# Side-chain replacements in a minibinder against Ypar14

The target is Ypar14, a super integron cassette protein from Gammaproteobacteria.

Target sequence: MLVWDETDVLAVLEVLPEVERDGIWHQYVAEKDGIQLKVTIYQYDGDVRFELTNLGNNHSLFTMQLIDCEGVHRTFENDNEYLDFAPSKCFGSRYDGEQSIPFGIRVRVNPSINISVYG

Starting binder sequence: NEEEETRIIKVIIIFEDEDGDVRVMRLLFEVPDEFDNFELIILSMLSSASDDYDEDIEVDEDGNIIVVFRRKSR

Predicted structure:
Amino acid sequence: MLVWDETDVLAVLEVLPEVERDGIWHQYVAEKDGIQLKVTIYQYDGDVRFELTNLGNNHSLFTMQLIDCEGVHRTFENDNEYLDFAPSKCFGSRYDGEQSIPFGIRVRVNPSINISVYG
Amino acid sequence: NEEEETRIIKVIIIFEDEDGDVRVMRLLFEVPDEFDNFELIILSMLSSASDDYDEDIEVDEDGNIIVVFRRKSR
Repeated sequence: MLVWDETDVLAVLEVLPEVERDGIWHQYVAEKDGIQLKVTIYQYDGDVRFELTNLGNNHSLFTMQLIDCEGVHRTFENDNEYLDFAPSKCFGSRYDGEQSIPFGIRVRVNPSINISVYG
Repeated sequence: NEEEETRIIKVIIIFEDEDGDVRVMRLLFEVPDEFDNFELIILSMLSSASDDYDEDIEVDEDGNIIVVFRRKSR
């Protein structure tokens, strides 16, 4: 089960999730400037699915799944709020040295929707 | 009766830090079967990687993509 706080995700994505009855998945759908970002957290399996869609034509831009996610952190950089999704063995190292965690998936919605590899 | 067909591509991203420690991230991408620009999409996602890293991209025998980031000059 991955380590996360729903409050962090709400703060960064600025939307409430749809939650499966038993909590198997939490799905956040954020829309900005004609782009839809859907983040689905499968907390028990440790999988996180990211879907990016162009709302102008409803075509999927990509679908990506991070396997063995150990945790999620809210991070501030350059006045932007991010969610950092840490794969196996990367979660604890983010806390130990004040160094930028070299490895993870980072998303934001403000000022614009962005998904990137953080490292 | 054909829906848009997709395929699953595994991407393994390996990061070696200055101390020689290796971290691995595994990603599953679902892409349209006809899409032949997938490597460009992966590179675009990774384009924010620092100039301090050498990057190497390999495709294994099963079609999976392996990306290795190694810090330069250390």

All structures and binding effects described here are computed predictions, not measurements.

## Step 1: R23M

R23M is predicted to leave binding about the same, so the starting design remains the reference, the best design so far. On the binder's second strand, Arg23 lies against target Cys90, Pro102 and Phe103, and methionine meets the same residues. This suggests that arginine contributes its aliphatic stem more than its charge.

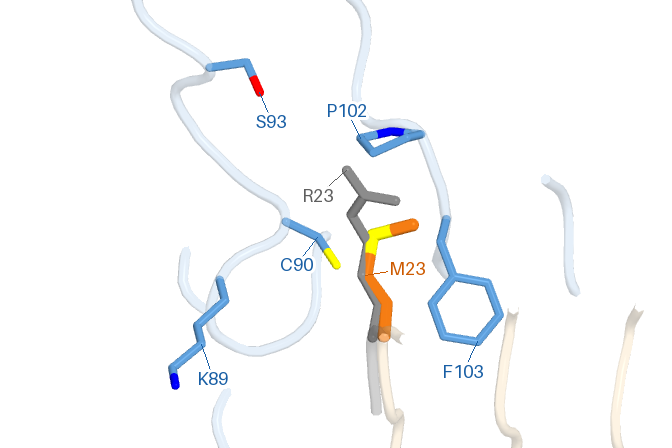
R23M beside target Cys90, Pro102 and Phe103, with the old side chain in gray, the new one in orange and target residues in blue. In every panel, a dashed line is a polar contact in that particular model; the text goes by what most predictions agree on, which may be fewer bonds.

## Step 2: M25V/L27V/F29A

The M25V/L27V/F29A variant is expected to be a far weaker binder and is dropped. In the reference, binder Met25 nestles among target Leu66, Pro87, Phe103, Gly104, Ile105 and Val117. Along the same strand face, binder Leu27 meets target Met64, Leu66 and Ile105, while binder Phe29 covers Met64. Shrinking all three probably hollows out the hydrophobic center of the interface, although the variant cannot be placed reliably enough to show this.

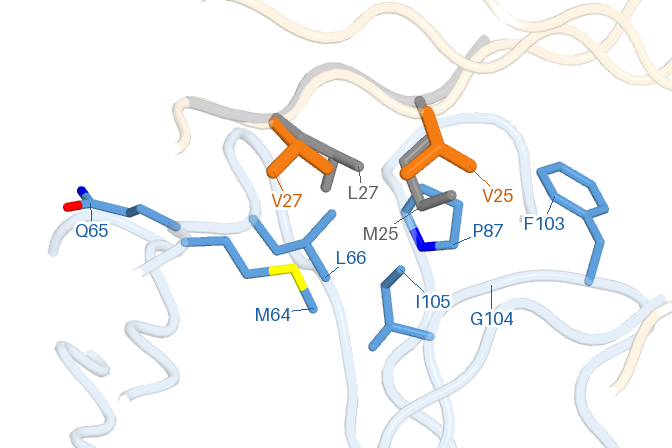
M25V and L27V with target Met64, Leu66, Pro87, Phe103 and Ile105.

## Step 3: M25Y/R26I/L27Q

M25Y/R26I/L27Q is predicted to weaken binding greatly and is not kept. No dependable bound arrangement emerges, so the reasons are inferred. Tyrosine may be too wide and rigid for the space binder Met25 fills, and glutamine puts a polar amide in a greasy site. Binder Arg26 pairs with target Ile67 through its backbone, which isoleucine could in principle also do.

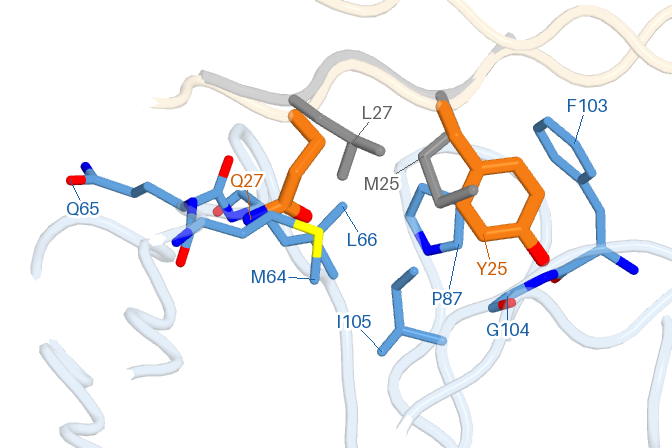
M25Y and L27Q laid onto the reference pose, with target Met64, Leu66, Phe103 and Ile105.

## Step 4: F15W/D21N/R71E

Predicted binding is essentially unchanged by F15W/D21N/R71E, and the reference stands. On the binder's first strand, tryptophan keeps Phe15's contact with target Phe103 and also reaches target Ile101, with no evident net benefit. Binder positions 21 and 71 have no lasting contact with the target before or after.

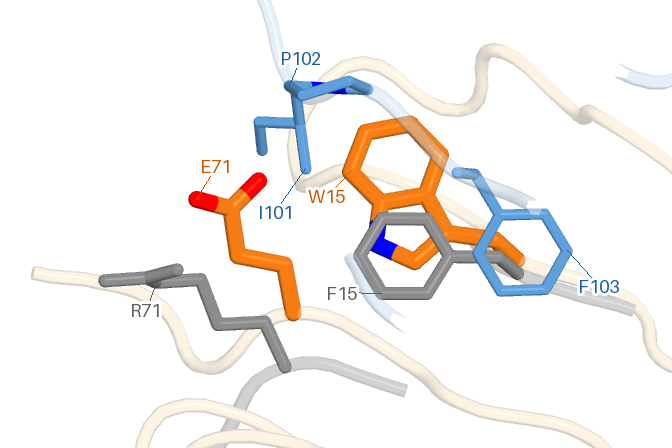
F15W and R71E, shown with target Ile101, Pro102 and Phe103.

## Step 5: A49L

A49L is predicted to strengthen binding, and this design becomes the reference. Ala49, on the binder's helix, makes no consistent contact, whereas leucine reaches Tyr118 and Gly119 at the target's C-terminus. A backbone hydrogen bond also appears between binder Met45 and target Val117. That bond formed in step 1 without benefit, so the added nonpolar packing is the likelier explanation.

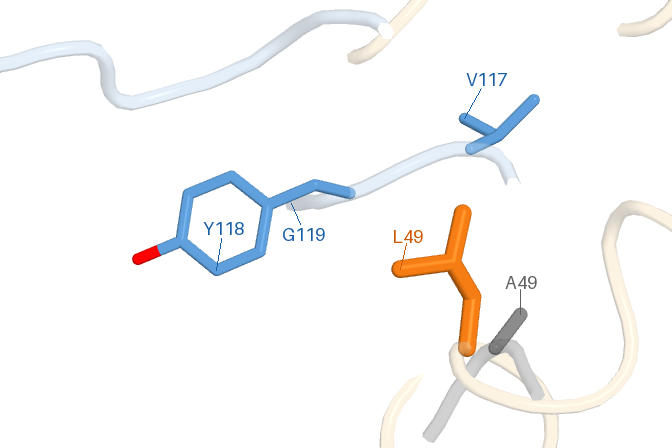
A49L beside target Val117, Tyr118 and Gly119.

## Step 6: R23M

With Leu49 in place, R23M again has no appreciable predicted effect and is not retained. Binder Arg23 here touches target Cys90 and Phe103, and methionine adds target Pro102. The two long, flexible side chains seem interchangeable in this setting.

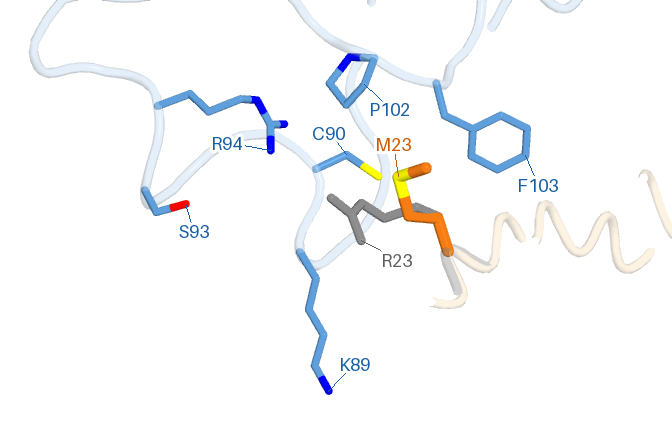
R23M with target Lys89, Cys90, Pro102 and Phe103.

## Step 7: E4S/M25T/R26I

A much weaker binder is expected from E4S/M25T/R26I, which is discarded. Binder Glu4, in a loop, only grazes target His59, whereas Met25 and Arg26 sit centrally on the binder's pairing strand. The variant has no trustworthy placement. Short, polar threonine would probably fill the Met25 pocket poorly, but R26I, also present in step 3, may share the blame.

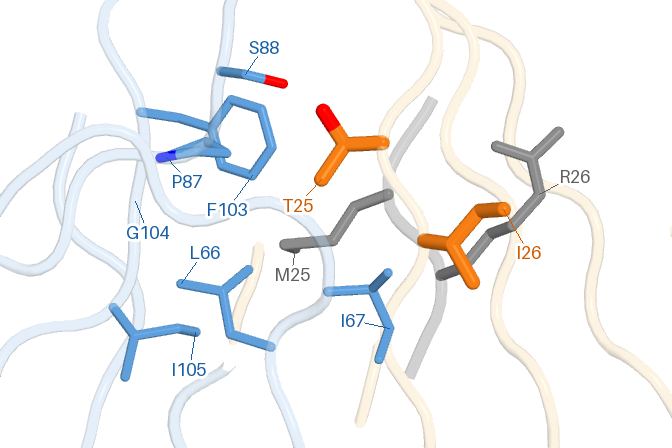
M25T and R26I with target Leu66, Ile67, Pro87, Phe103 and Ile105.

## Step 8: I57M

I57M leaves predicted binding where it was, so the reference keeps isoleucine. Position 57 lies on the binder's third strand, and neither hydrophobic side chain engages the target in a sustained way.

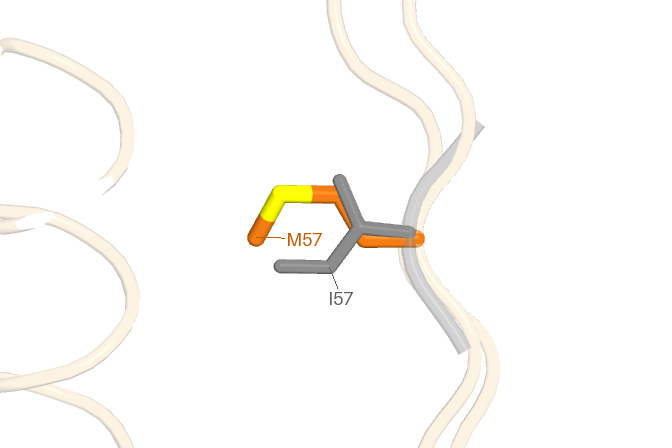
I57M, with no target residue near enough to be drawn.

## Step 9: R23H/V24M/M25T

R23H/V24M/M25T is predicted to weaken binding sharply and is set aside. In the reference, binder Arg23 rests on target Cys90 and Phe103, and binder Val24 merely brushes target Pro87 and Phe103. The variant's position on the target is too uncertain to read contacts from. Every severe loss so far includes a Met25 replacement, which points to that residue without isolating it.

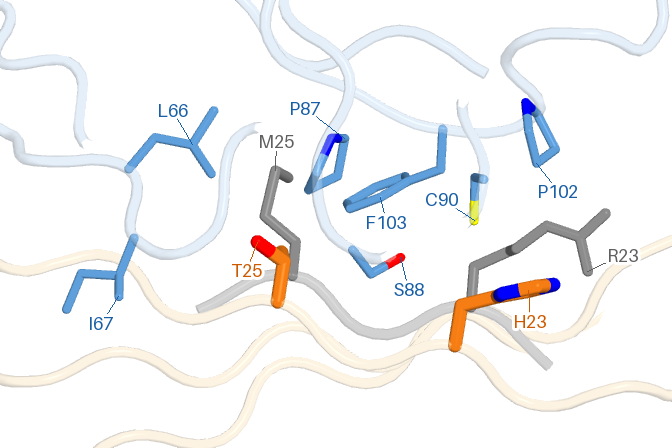
M25T and R23H with target Leu66, Pro87, Cys90, Pro102 and Phe103.

## Step 10: I9V

The I9V variant is expected to bind about as well as the reference and is not adopted. It trims a methyl group from the binder's first strand, at a position where neither residue holds a contact with the target.

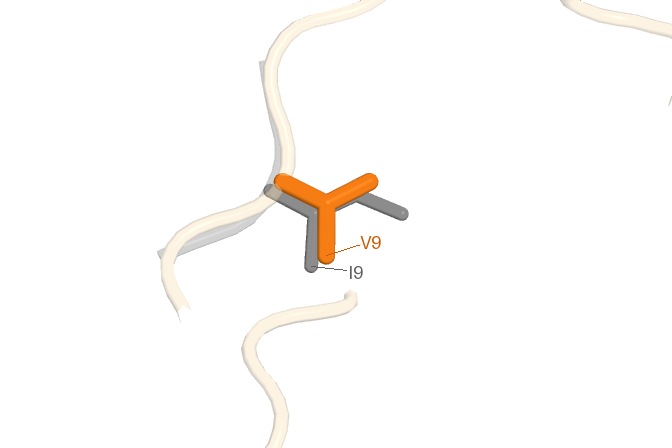
I9V, with no target residue within drawing range.

## Step 11: F29R/E30Q/L49W

F29R/E30Q/L49W is predicted to weaken binding, and the reference holds. Binder Arg29 still lies on target Phe62 and Met64, and adds a hydrogen bond to the target's Thr63 backbone. Binder Gln30, however, loses Glu30's salt bridge to target Arg49 and its backbone pairing with Thr63. Binder Trp49 meets target Val117 instead of Tyr118 and Gly119, and binder Met45 loses its backbone bond to Val117. Either a loosened strand end or an oversized helix residue could account for the result.

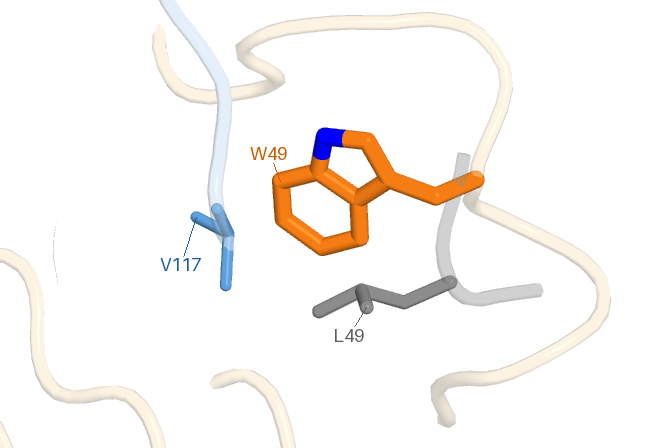
L49W beside target Val117, with the old binder laid onto the new pose.

## Step 12: D21R/R23A/I57M

The D21R/R23A/I57M variant is expected to be a stronger binder and becomes the reference. Where Asp21 made no stable contact, binder Arg21 hydrogen-bonds to the backbone of target Gln99 and lies along target Ile101. Binder Ala23 keeps target Phe103 and exchanges Cys90 for Ile101, which binder Phe15 now touches too.

A small residue at 23 may let this target loop settle closer while arginine reaches along it. Binder Met57 remains off the interface and was neutral alone, so the gain probably comes from position 21, position 23 or both.

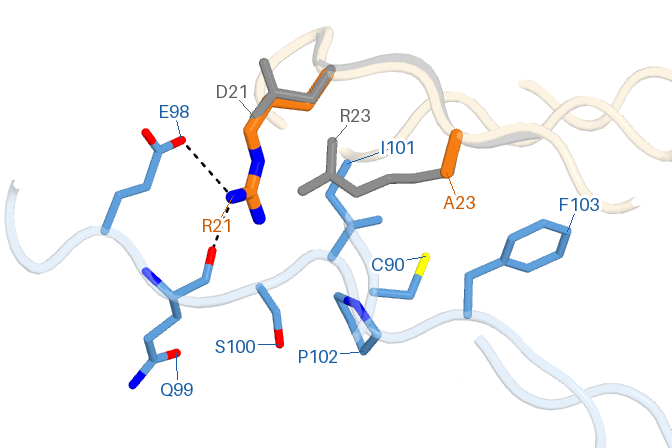
R23A and D21R with target Cys90, Gln99, Ile101 and Phe103.

## Step 13: A23M

A23M is predicted to weaken binding, so alanine stays. Methionine retains target Ile101 and Phe103 and adds Lys89 and Cys90, while binder Leu49 picks up target Val117. Binder Arg21, though, loses its bond to target Gln99. Methionine was only ever a match for arginine here, and both may be bulkier than the site prefers.

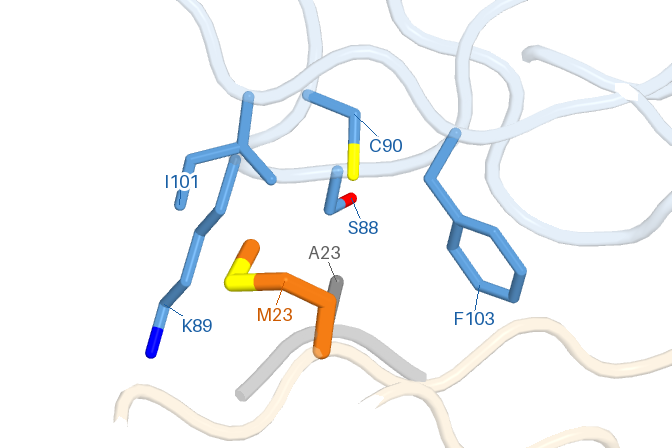
A23M among target Lys89, Cys90, Ile101 and Phe103.

## Step 14: I13V/F15W/R21N

With I13V/F15W/R21N the design is expected to be a weaker binder, and it is not carried forward. Binder Val13 falls short of target Phe103, which Ile13 touched. Binder Trp15 keeps Phe103 but loses target Ile101 and Gly119, and binder Asn21 reaches neither Gln99 nor Ile101 of the target. Binder Ala23 also leaves Ile101, and binder Met45 trades its bond to target Val117 for contact with Ser116. A looser hold on the target loop is the plausible cause.

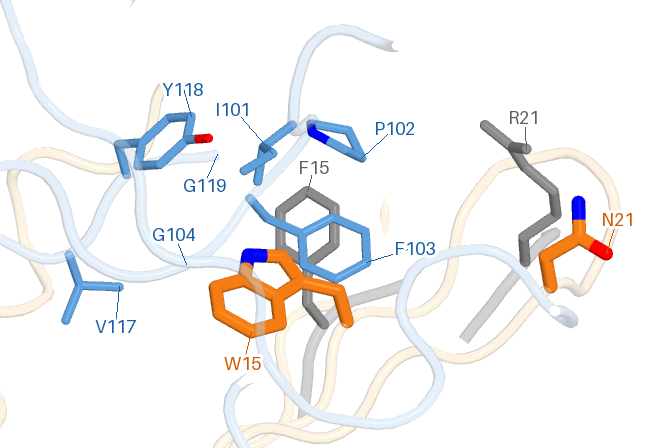
F15W and R21N with target Ile101, Phe103, Val117 and Gly119.

## Step 15: R21S/L28T/S48I

Weaker binding is predicted for R21S/L28T/S48I, leaving the reference unchanged. Binder Ser21 touches target Ile101 but no longer bonds to Gln99. Binder Thr28 keeps the backbone pairing with target Gln65 while losing leucine's contact with Ile67. On the binder's helix, Ile48 lacks the hydroxyl through which Ser48 bonded to the target's Val117 backbone. Any of these losses may contribute.

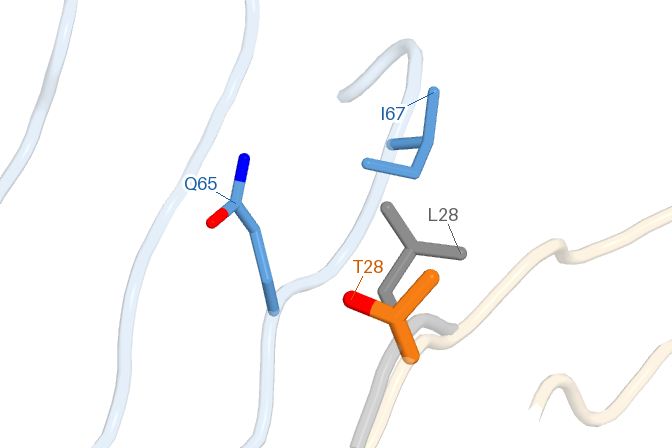
L28T beside target Gln65 and Ile67.

## Step 16: K10Y/L40D/F69L

K10Y/L40D/F69L is predicted to strengthen binding, and all three replacements enter the reference. Their own contacts do not explain this: binder positions 10 and 40 stay off the target, and Leu69, on the fourth strand, only skims target Phe103. Elsewhere, binder Leu49 gains target Val117 and binder Tyr53 gains target Gly119, while binder Leu28 loses target Ile67. The binder may have repacked slightly toward the target's C-terminus.

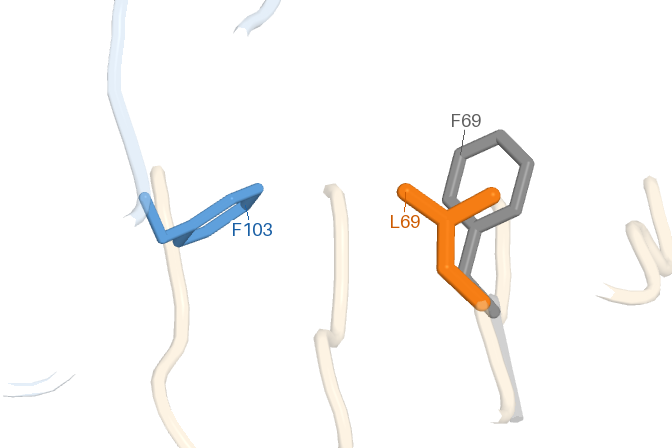
F69L near target Phe103.

## Step 17: A23M

On this reference too, A23M is expected to give a weaker binder and is rejected. Methionine keeps target Phe103 but swaps Ile101 for Lys89. Binder Arg21 does not lose its hydrogen bond this time, so that loss cannot explain both results. What recurs is a larger side chain reaching toward target Lys89, consistent with a poorer fit between the target's loops.

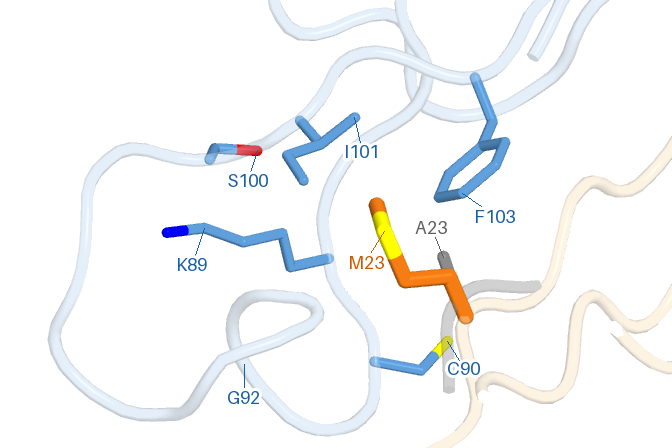
A23M with target Lys89, Cys90, Ile101 and Phe103.

## Step 18: F15A/D33A/V68I

F15A/D33A/V68I makes little difference to predicted binding and is not kept. Binder Ala15 still touches target Phe103 but gives up Ile101 and Gly119, and binder Arg21 loses its bond to target Gln99. New contacts from binder Asp17 to target Ile101 and from binder Leu69 to target Phe103 may compensate. Binder positions 33 and 68 remain outside the interface.

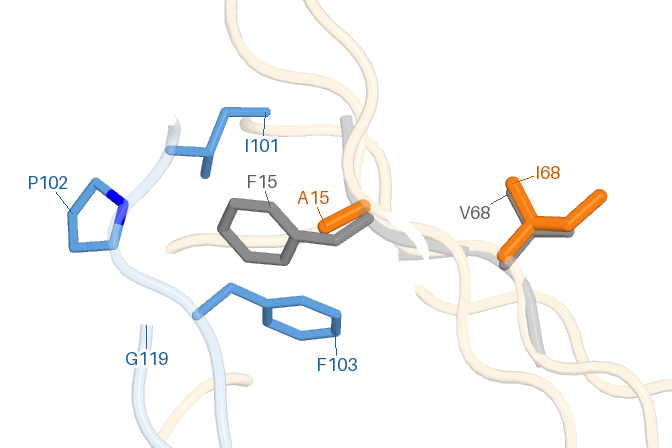
F15A and V68I, shown with target Ile101, Pro102, Phe103 and Gly119.

## The final design

The best design is that of step 16, which carries K10Y/D21R/R23A/L40D/A49L/I57M/F69L and is expected to be a far stronger binder than the start. Its interface is modelled with confidence.

Final binder sequence: NEEEETRIIYVIIIFEDEDGRVAVMRLLFEVPDEFDNFEDIILSMLSSLSDDYDEDMEVDEDGNIIVVLRRKSR

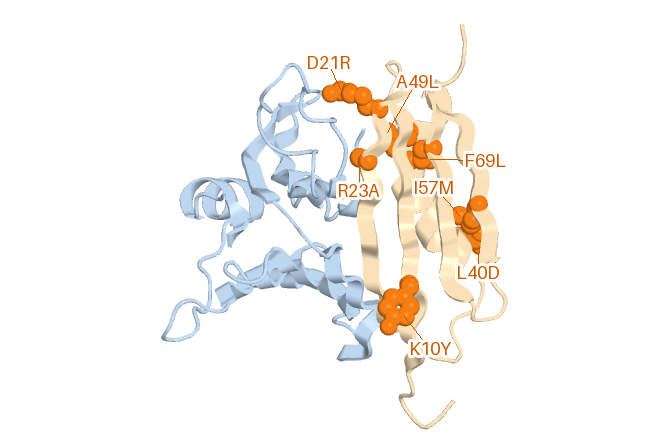
The whole final complex, with the target in pale blue, the binder in pale orange and side chains that differ from the start as orange spheres.

## What this target wants from a binder

The predictions favor a binder strand that pairs, through the backbone of residues 26, 28 and 30, with target Ile67, Gln65 and Thr63. Its intervening side chains are best kept sizable and hydrophobic: binder Met25, Leu27 and Phe29 cover the target surface around Phe62, Met64, Leu66 and Ile105. Every variant that replaced Met25 was predicted to bind far more weakly, though always with other replacements present.

At the target loop from Gln99 to Phe103, the favored binder combination is a long hydrogen-bond donor, Arg21, with a small Ala23. Binder Ile13 and Phe15 add nonpolar contact, although the ring at 15 and the Arg21 bond could be lost without net cost in one combination. At the target's C-terminus, the predictions prefer leucine to alanine at binder position 49, the only gain traced to a single replacement, alongside hydrophobic Met45 and Leu46 on the same helix.

The predictions argue against methionine in place of binder Ala23, and against shrinking the central hydrophobic side chains or making them polar. Less certainly, because the replacements came in groups, they disfavor short residues at binder position 21, tryptophan at 49, and removing the polar contacts of binder Glu30 or Ser48.